# Side-chain changes in a minibinder against bacterial thymidylate kinase

The target is a bacterial thymidylate kinase: MDKKGFFITFEGIEGCGKSTQVTLLAEAISPFRKVLVTREPGGPPISEAIRTILLNKRFSEMNRVTEVFLYMASRAQHTIQWILPNLEKGNIVICDRYYDSTFAYQGAARDISAEKIRTINNVATTGLKPDVTYIIDVPVEIGLERLHNGTRAEDIDRLESEDIEFHRLVRKGYLHIAKEEPKRVVVIDGKKSIKEIHEDIMKDLKERFNLISGEQE

The starting design is a 71-residue minibinder: KIVYIVEMDGEELAVVLNSNFIRGVPEAEIYQALQDFIEENVDVEDLLNGEPKEYEMEFDGRTFPLRIRLL

The site on the target includes a helix bearing T20, T23, L24 and E27, and a strand running from V35 to R39. Around them lie G43, E48 and W82, the segment from G150 to D155, and the helical residues I194 and K195.

All structures and outcomes here are computed, with no laboratory measurement behind them. Each variant is compared with its parent, the best design up to that point.

## 1. E12Y and F21W

The binder's E12, in its second strand, becomes tyrosine, and its loop residue F21 becomes tryptophan. Their original contacts are unknown, since the starting design cannot be placed reliably on the target. Predicted affinity decreases, and the parent is kept. The variant's placement is also uncertain, so no contact explains the loss and neither change can be singled out.

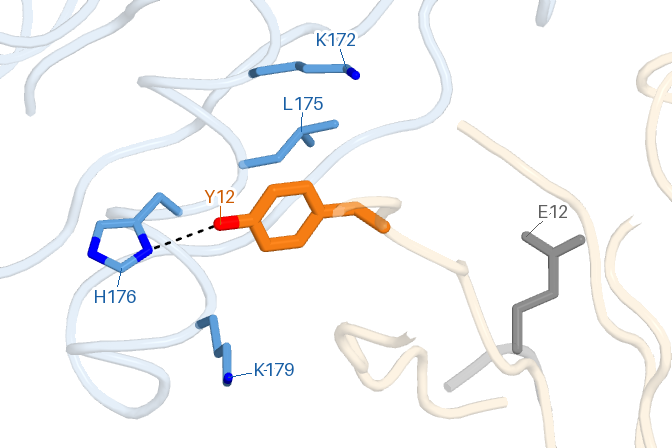
E12Y near target K172, L175, H176 and K179, with the old binder laid onto the new pose; the old side chain is gray, the new one orange and target residues blue. These views use one predicted model apiece and draw its polar contacts as dashes; the discussion ignores those that don't recur across predictions.

## 2. G10Y

Tyrosine replaces G10, a binder loop residue with no assignable contacts. The variant is expected to be a weaker binder and is set aside. The loop may need glycine's flexibility, but there is no dependable model of the complex to check this against.

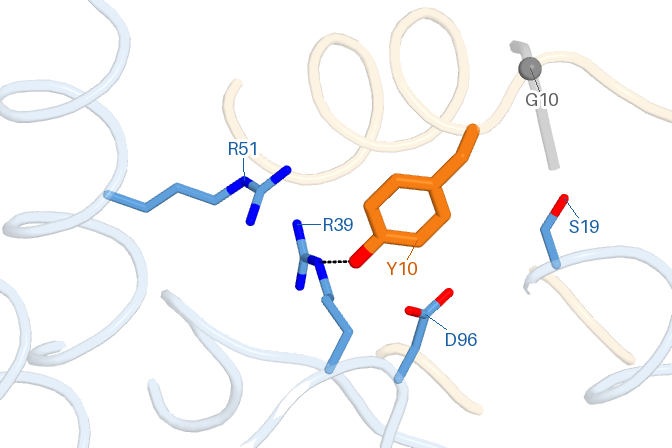
G10Y near target S19, R39, R51 and D96, with the old binder laid onto the new pose.

## 3. V25G and P26T

Where a binder loop enters the first helix, V25 becomes glycine and P26 becomes threonine. Neither has known partners in the parent. Predicted affinity increases greatly, and both changes are carried forward.

The complex is now well defined. G25 lightly brushes target G43, E48 and W82, while T26 rests against target E48 and hydrogen-bonds to it and to R39. Removing valine's bulk may allow a closer approach, and replacing proline may free the backbone, but the two contributions cannot be separated.

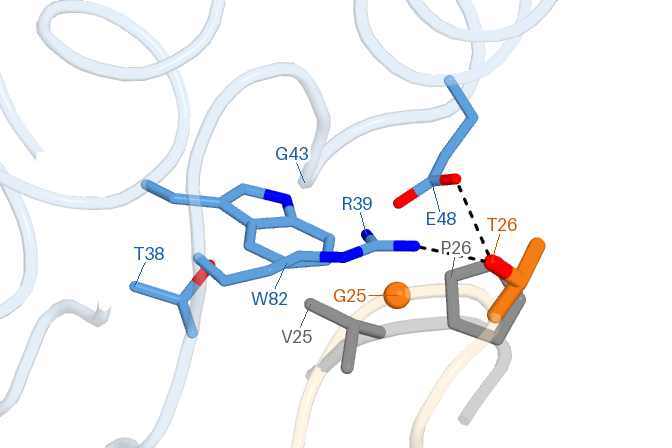
V25G and P26T with target T38, R39, G43, E48 and W82.

## 4. G25A

Alanine adds a methyl group at binder G25, which grazes target G43, E48 and W82. Predicted affinity decreases sharply, so glycine stays. The variant has no reliable placement, as was true with valine here. This suggests that the position lacks room for a side chain or needs a backbone conformation that favors glycine.

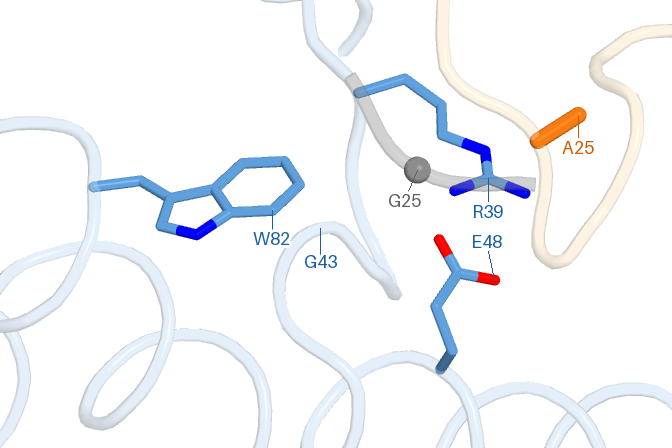
G25A laid onto the parent's pose, with target R39, G43, E48 and W82.

## 5. S19K

The binder's loop residue S19, hydrogen-bonded to target E27, becomes lysine. The result is expected to be a stronger binder and becomes the parent. K19 makes only slight contact with target E27, and elsewhere the backbone hydrogen bond from binder G10 to target T151 disappears. Attraction between opposite charges could help, but the contacts do not account for the gain.

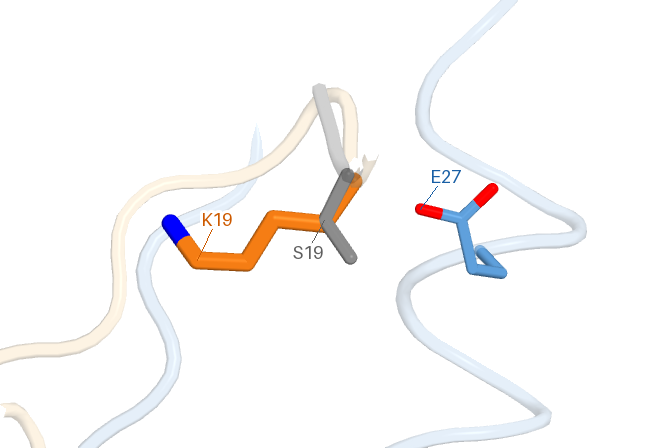
S19K beside target E27.

## 6. G24A

Alanine replaces G24 in the binder's third strand, where the backbone hydrogen-bonds to that of target V37. A large decrease in predicted affinity follows, and the change is dropped. The binder no longer has a well-defined position. Alanine can make the same backbone bond, so the likely difficulty is its methyl group, which may crowd the paired strands or restrict their shape.

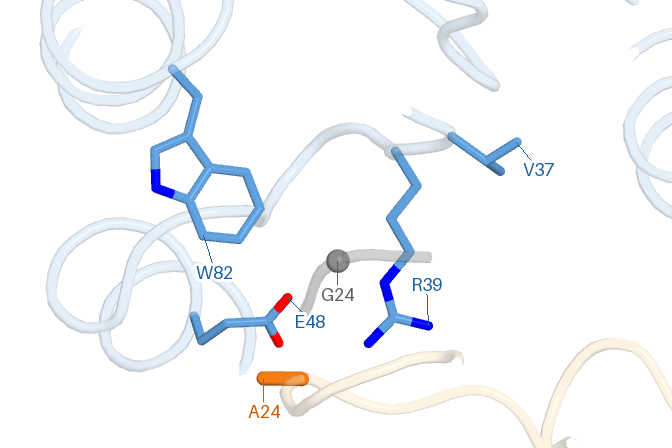
G24A laid onto the parent's pose, with target V37, R39, E48 and W82.

## 7. T26E

Binder T26, which hydrogen-bonds to target R39 and E48 and lies against the latter, becomes glutamate. Predicted affinity increases, and E26 is carried forward. It still lies against target E48, but gives up the hydrogen bonds and brings like charges together, so the contacts leave the gain unexplained. Glutamate often suits the start of a helix, and target R39 may offset the repulsion.

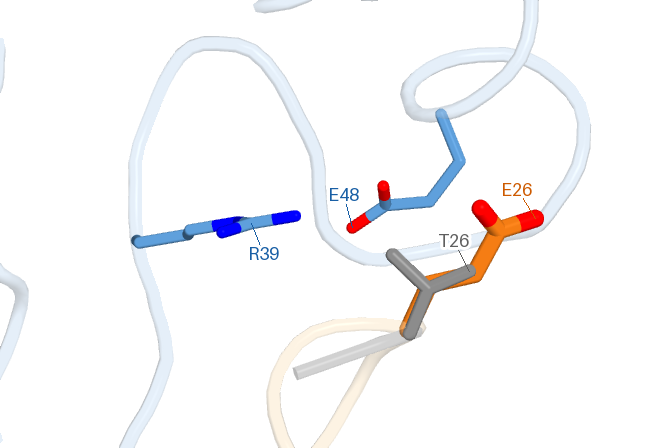
T26E with target R39 and E48.

## 8. K19A

Binder K19, in marginal contact with target E27, is shortened to alanine. Predicted affinity is essentially unchanged, and the parent keeps lysine. A19 also just reaches target E27, and a backbone hydrogen bond appears from binder A14 to target T23. Lysine's charge seems to contribute little, unless the new bond compensates for its removal.

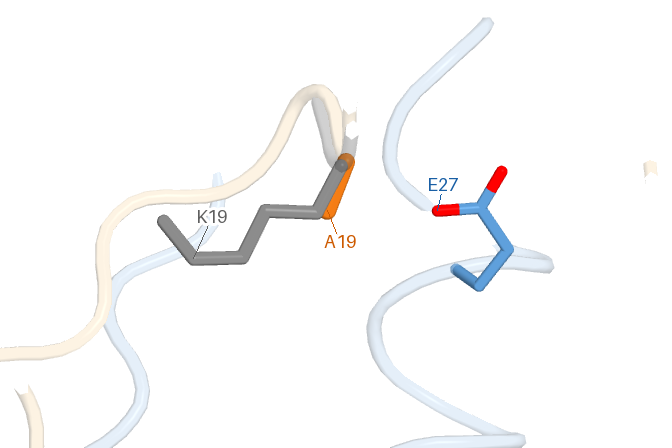
K19A beside target E27.

## 9. E26R and L71R

Arginine replaces both binder E26, beside target E48, and the terminal L71, which nestles against target L24, I194 and K195. This variant is expected to be a much weaker binder and is discarded. It cannot be docked with confidence. Placing a charge on a largely nonpolar patch is a plausible cause, as is repulsion between R26 and target R39, but neither change is tested alone.

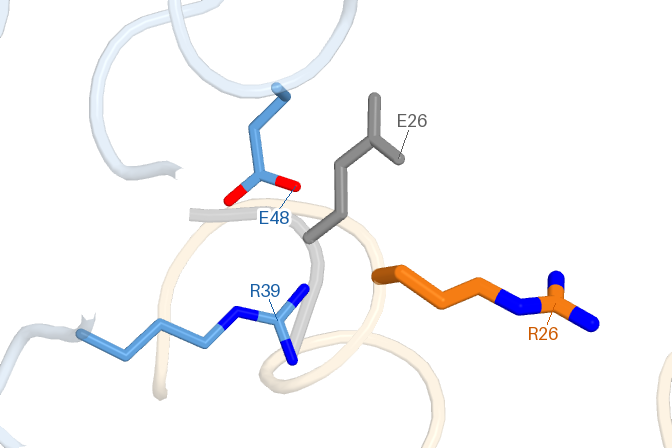
E26R laid onto the parent's pose, with target R39 and E48.

## 10. G24A and E26S

Binder G24, paired with the backbone of target V37, becomes alanine, while E26, against target E48, becomes serine. Predicted affinity decreases steeply, and the parent stands. No trustworthy arrangement of the complex emerges. G24A alone has a similar effect in variant 6 and is probably sufficient here, so little can be learned about serine.

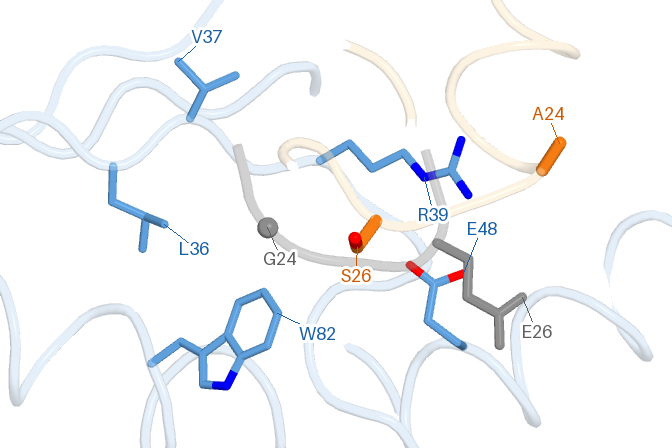
G24A and E26S laid onto the parent's pose, with target L36, V37, R39, E48 and W82.

## 11. N20P

Proline replaces N20, a binder loop residue that skims target E27 and S30. The expected result is a far weaker binder, so asparagine is retained. The binding geometry becomes uncertain. Since N20 makes so little contact, proline's rigid backbone probably distorts the loop leading into the binder's third strand.

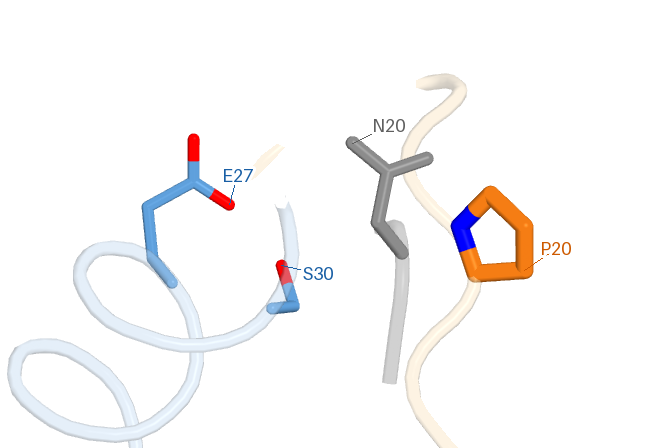
N20P with target E27 and S30.

## 12. K19S

Binder K19, at the fringe of target E27, returns to serine. Predicted affinity increases, making this variant the parent. The hydrogen bond to target E27 is restored, yet it cannot be the whole explanation, because the opposite change is favored in variant 5. The backgrounds differ only at binder position 26, so the preference may depend on that residue or may reflect variability in the predictions.

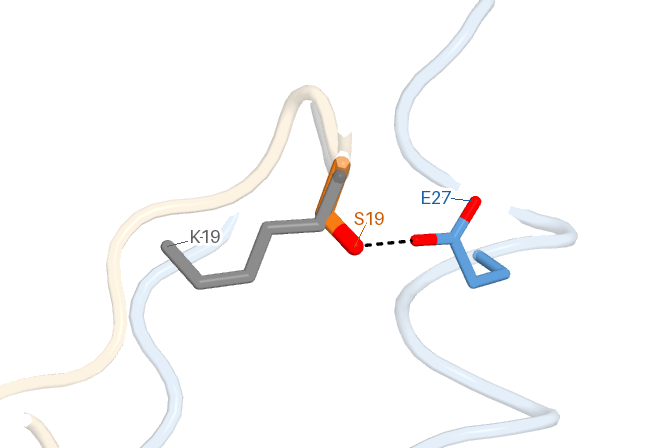
K19S beside target E27.

## 13. Y31S

Y31, in the binder's first helix and in light contact with target S19 and T23, becomes serine. Predicted affinity decreases greatly, and tyrosine is kept. S31 makes no persistent contact with the target. Such a large loss from so light a contact suggests that the ring also supports the binder's own fold.

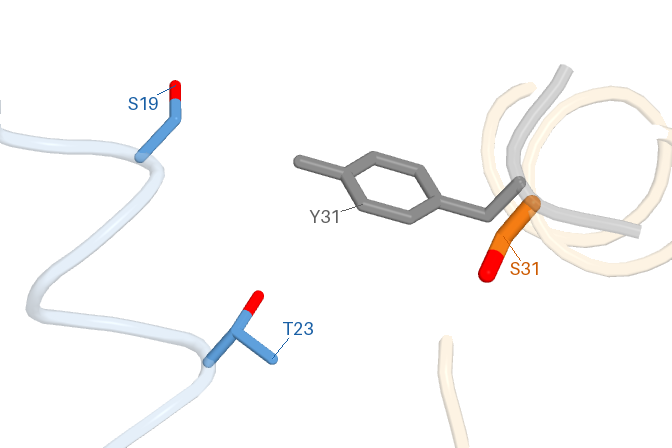
Y31S with target S19 and T23.

## 14. D9N and A14Y

The binder's loop residue D9 becomes asparagine, and A14 in its second strand becomes tyrosine. D9 makes backbone hydrogen bonds with target G150 and T151 and sits near the like-charged D155; A14 fits against target T20, T23 and L24. The pair gives a large decrease in predicted affinity and is not adopted.

The variant has no dependable placement. Asparagine could preserve the backbone bonds, which makes crowding by tyrosine the likelier cause, though no variant isolates it.

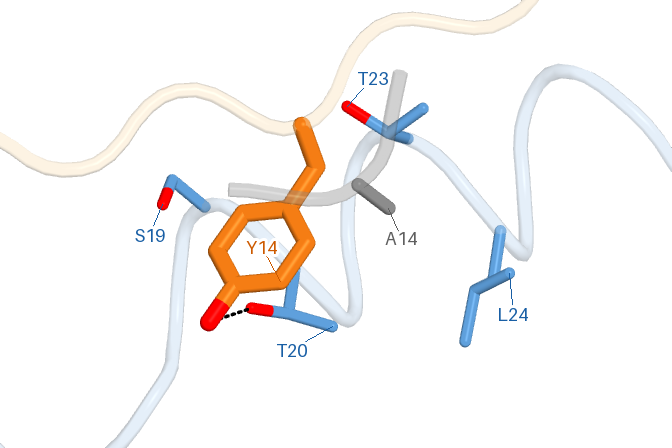
A14Y with target S19, T20, T23 and L24.

## 15. V3L

Leucine replaces V3, a binder loop residue resting on target L24. The variant is expected to be a weaker binder, and valine remains. L3 still meets target L24, but the hydrogen bond between binder S19 and target E27 is lost. The longer side chain may nudge the binder out of its preferred position.

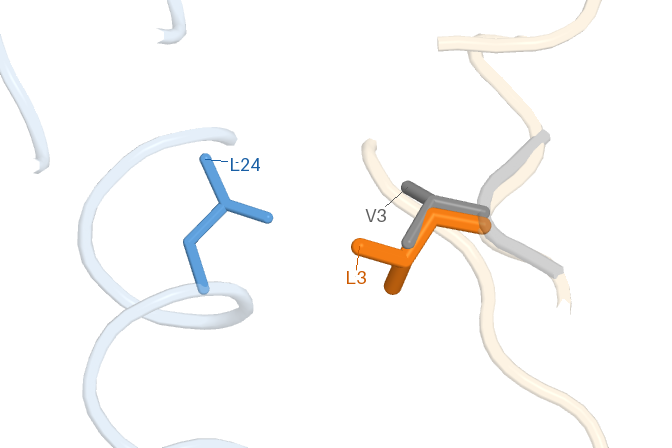
V3L beside target L24.

## What the target favors

The best design is variant 12, which differs from the start by V25G and P26E and is expected to be a far stronger binder: KIVYIVEMDGEELAVVLNSNFIRGGEEAEIYQALQDFIEENVDVEDLLNGEPKEYEMEFDGRTFPLRIRLL

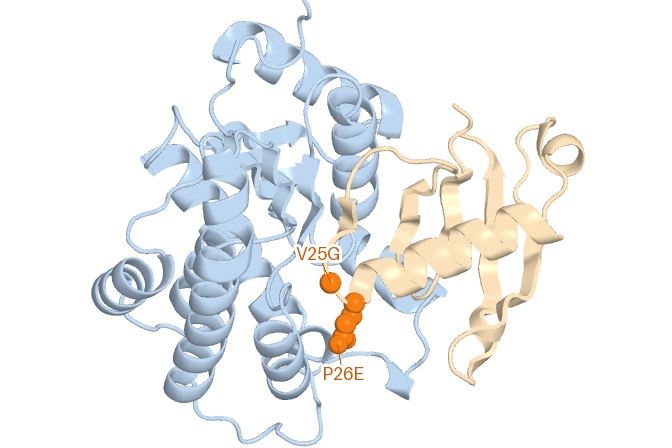
The final complex, with the target pale blue, the binder pale orange and side chains that differ from the start as orange spheres.

The predictions favor close backbone pairing, with binder I22 and G24 bonded to the target strand at V35 and V37. Glycine is preferred at binder positions 24 and 25, where even alanine is very costly. Binder D9 and G10 provide another backbone anchor at target G150.

Nonpolar side chains carry much of the remaining modelled interface: binder V3 and A14 against the helix bearing target L24, F21 between that helix and the target strand, and I5 and L71 against target I194. Salt bridges join binder K1, E27 and R62 to target E27, R39 and D155, respectively, although no variant tests them.

The predictions also favor glutamate over threonine at binder position 26 and tyrosine over serine at 31, while position 19 accepts serine, lysine or alanine without a consistent order. They argue against proline at 20 and leucine at 3. Less certainly, because these changes come only in pairs, they disfavor a bulky ring at 14 and arginine at 26 or 71.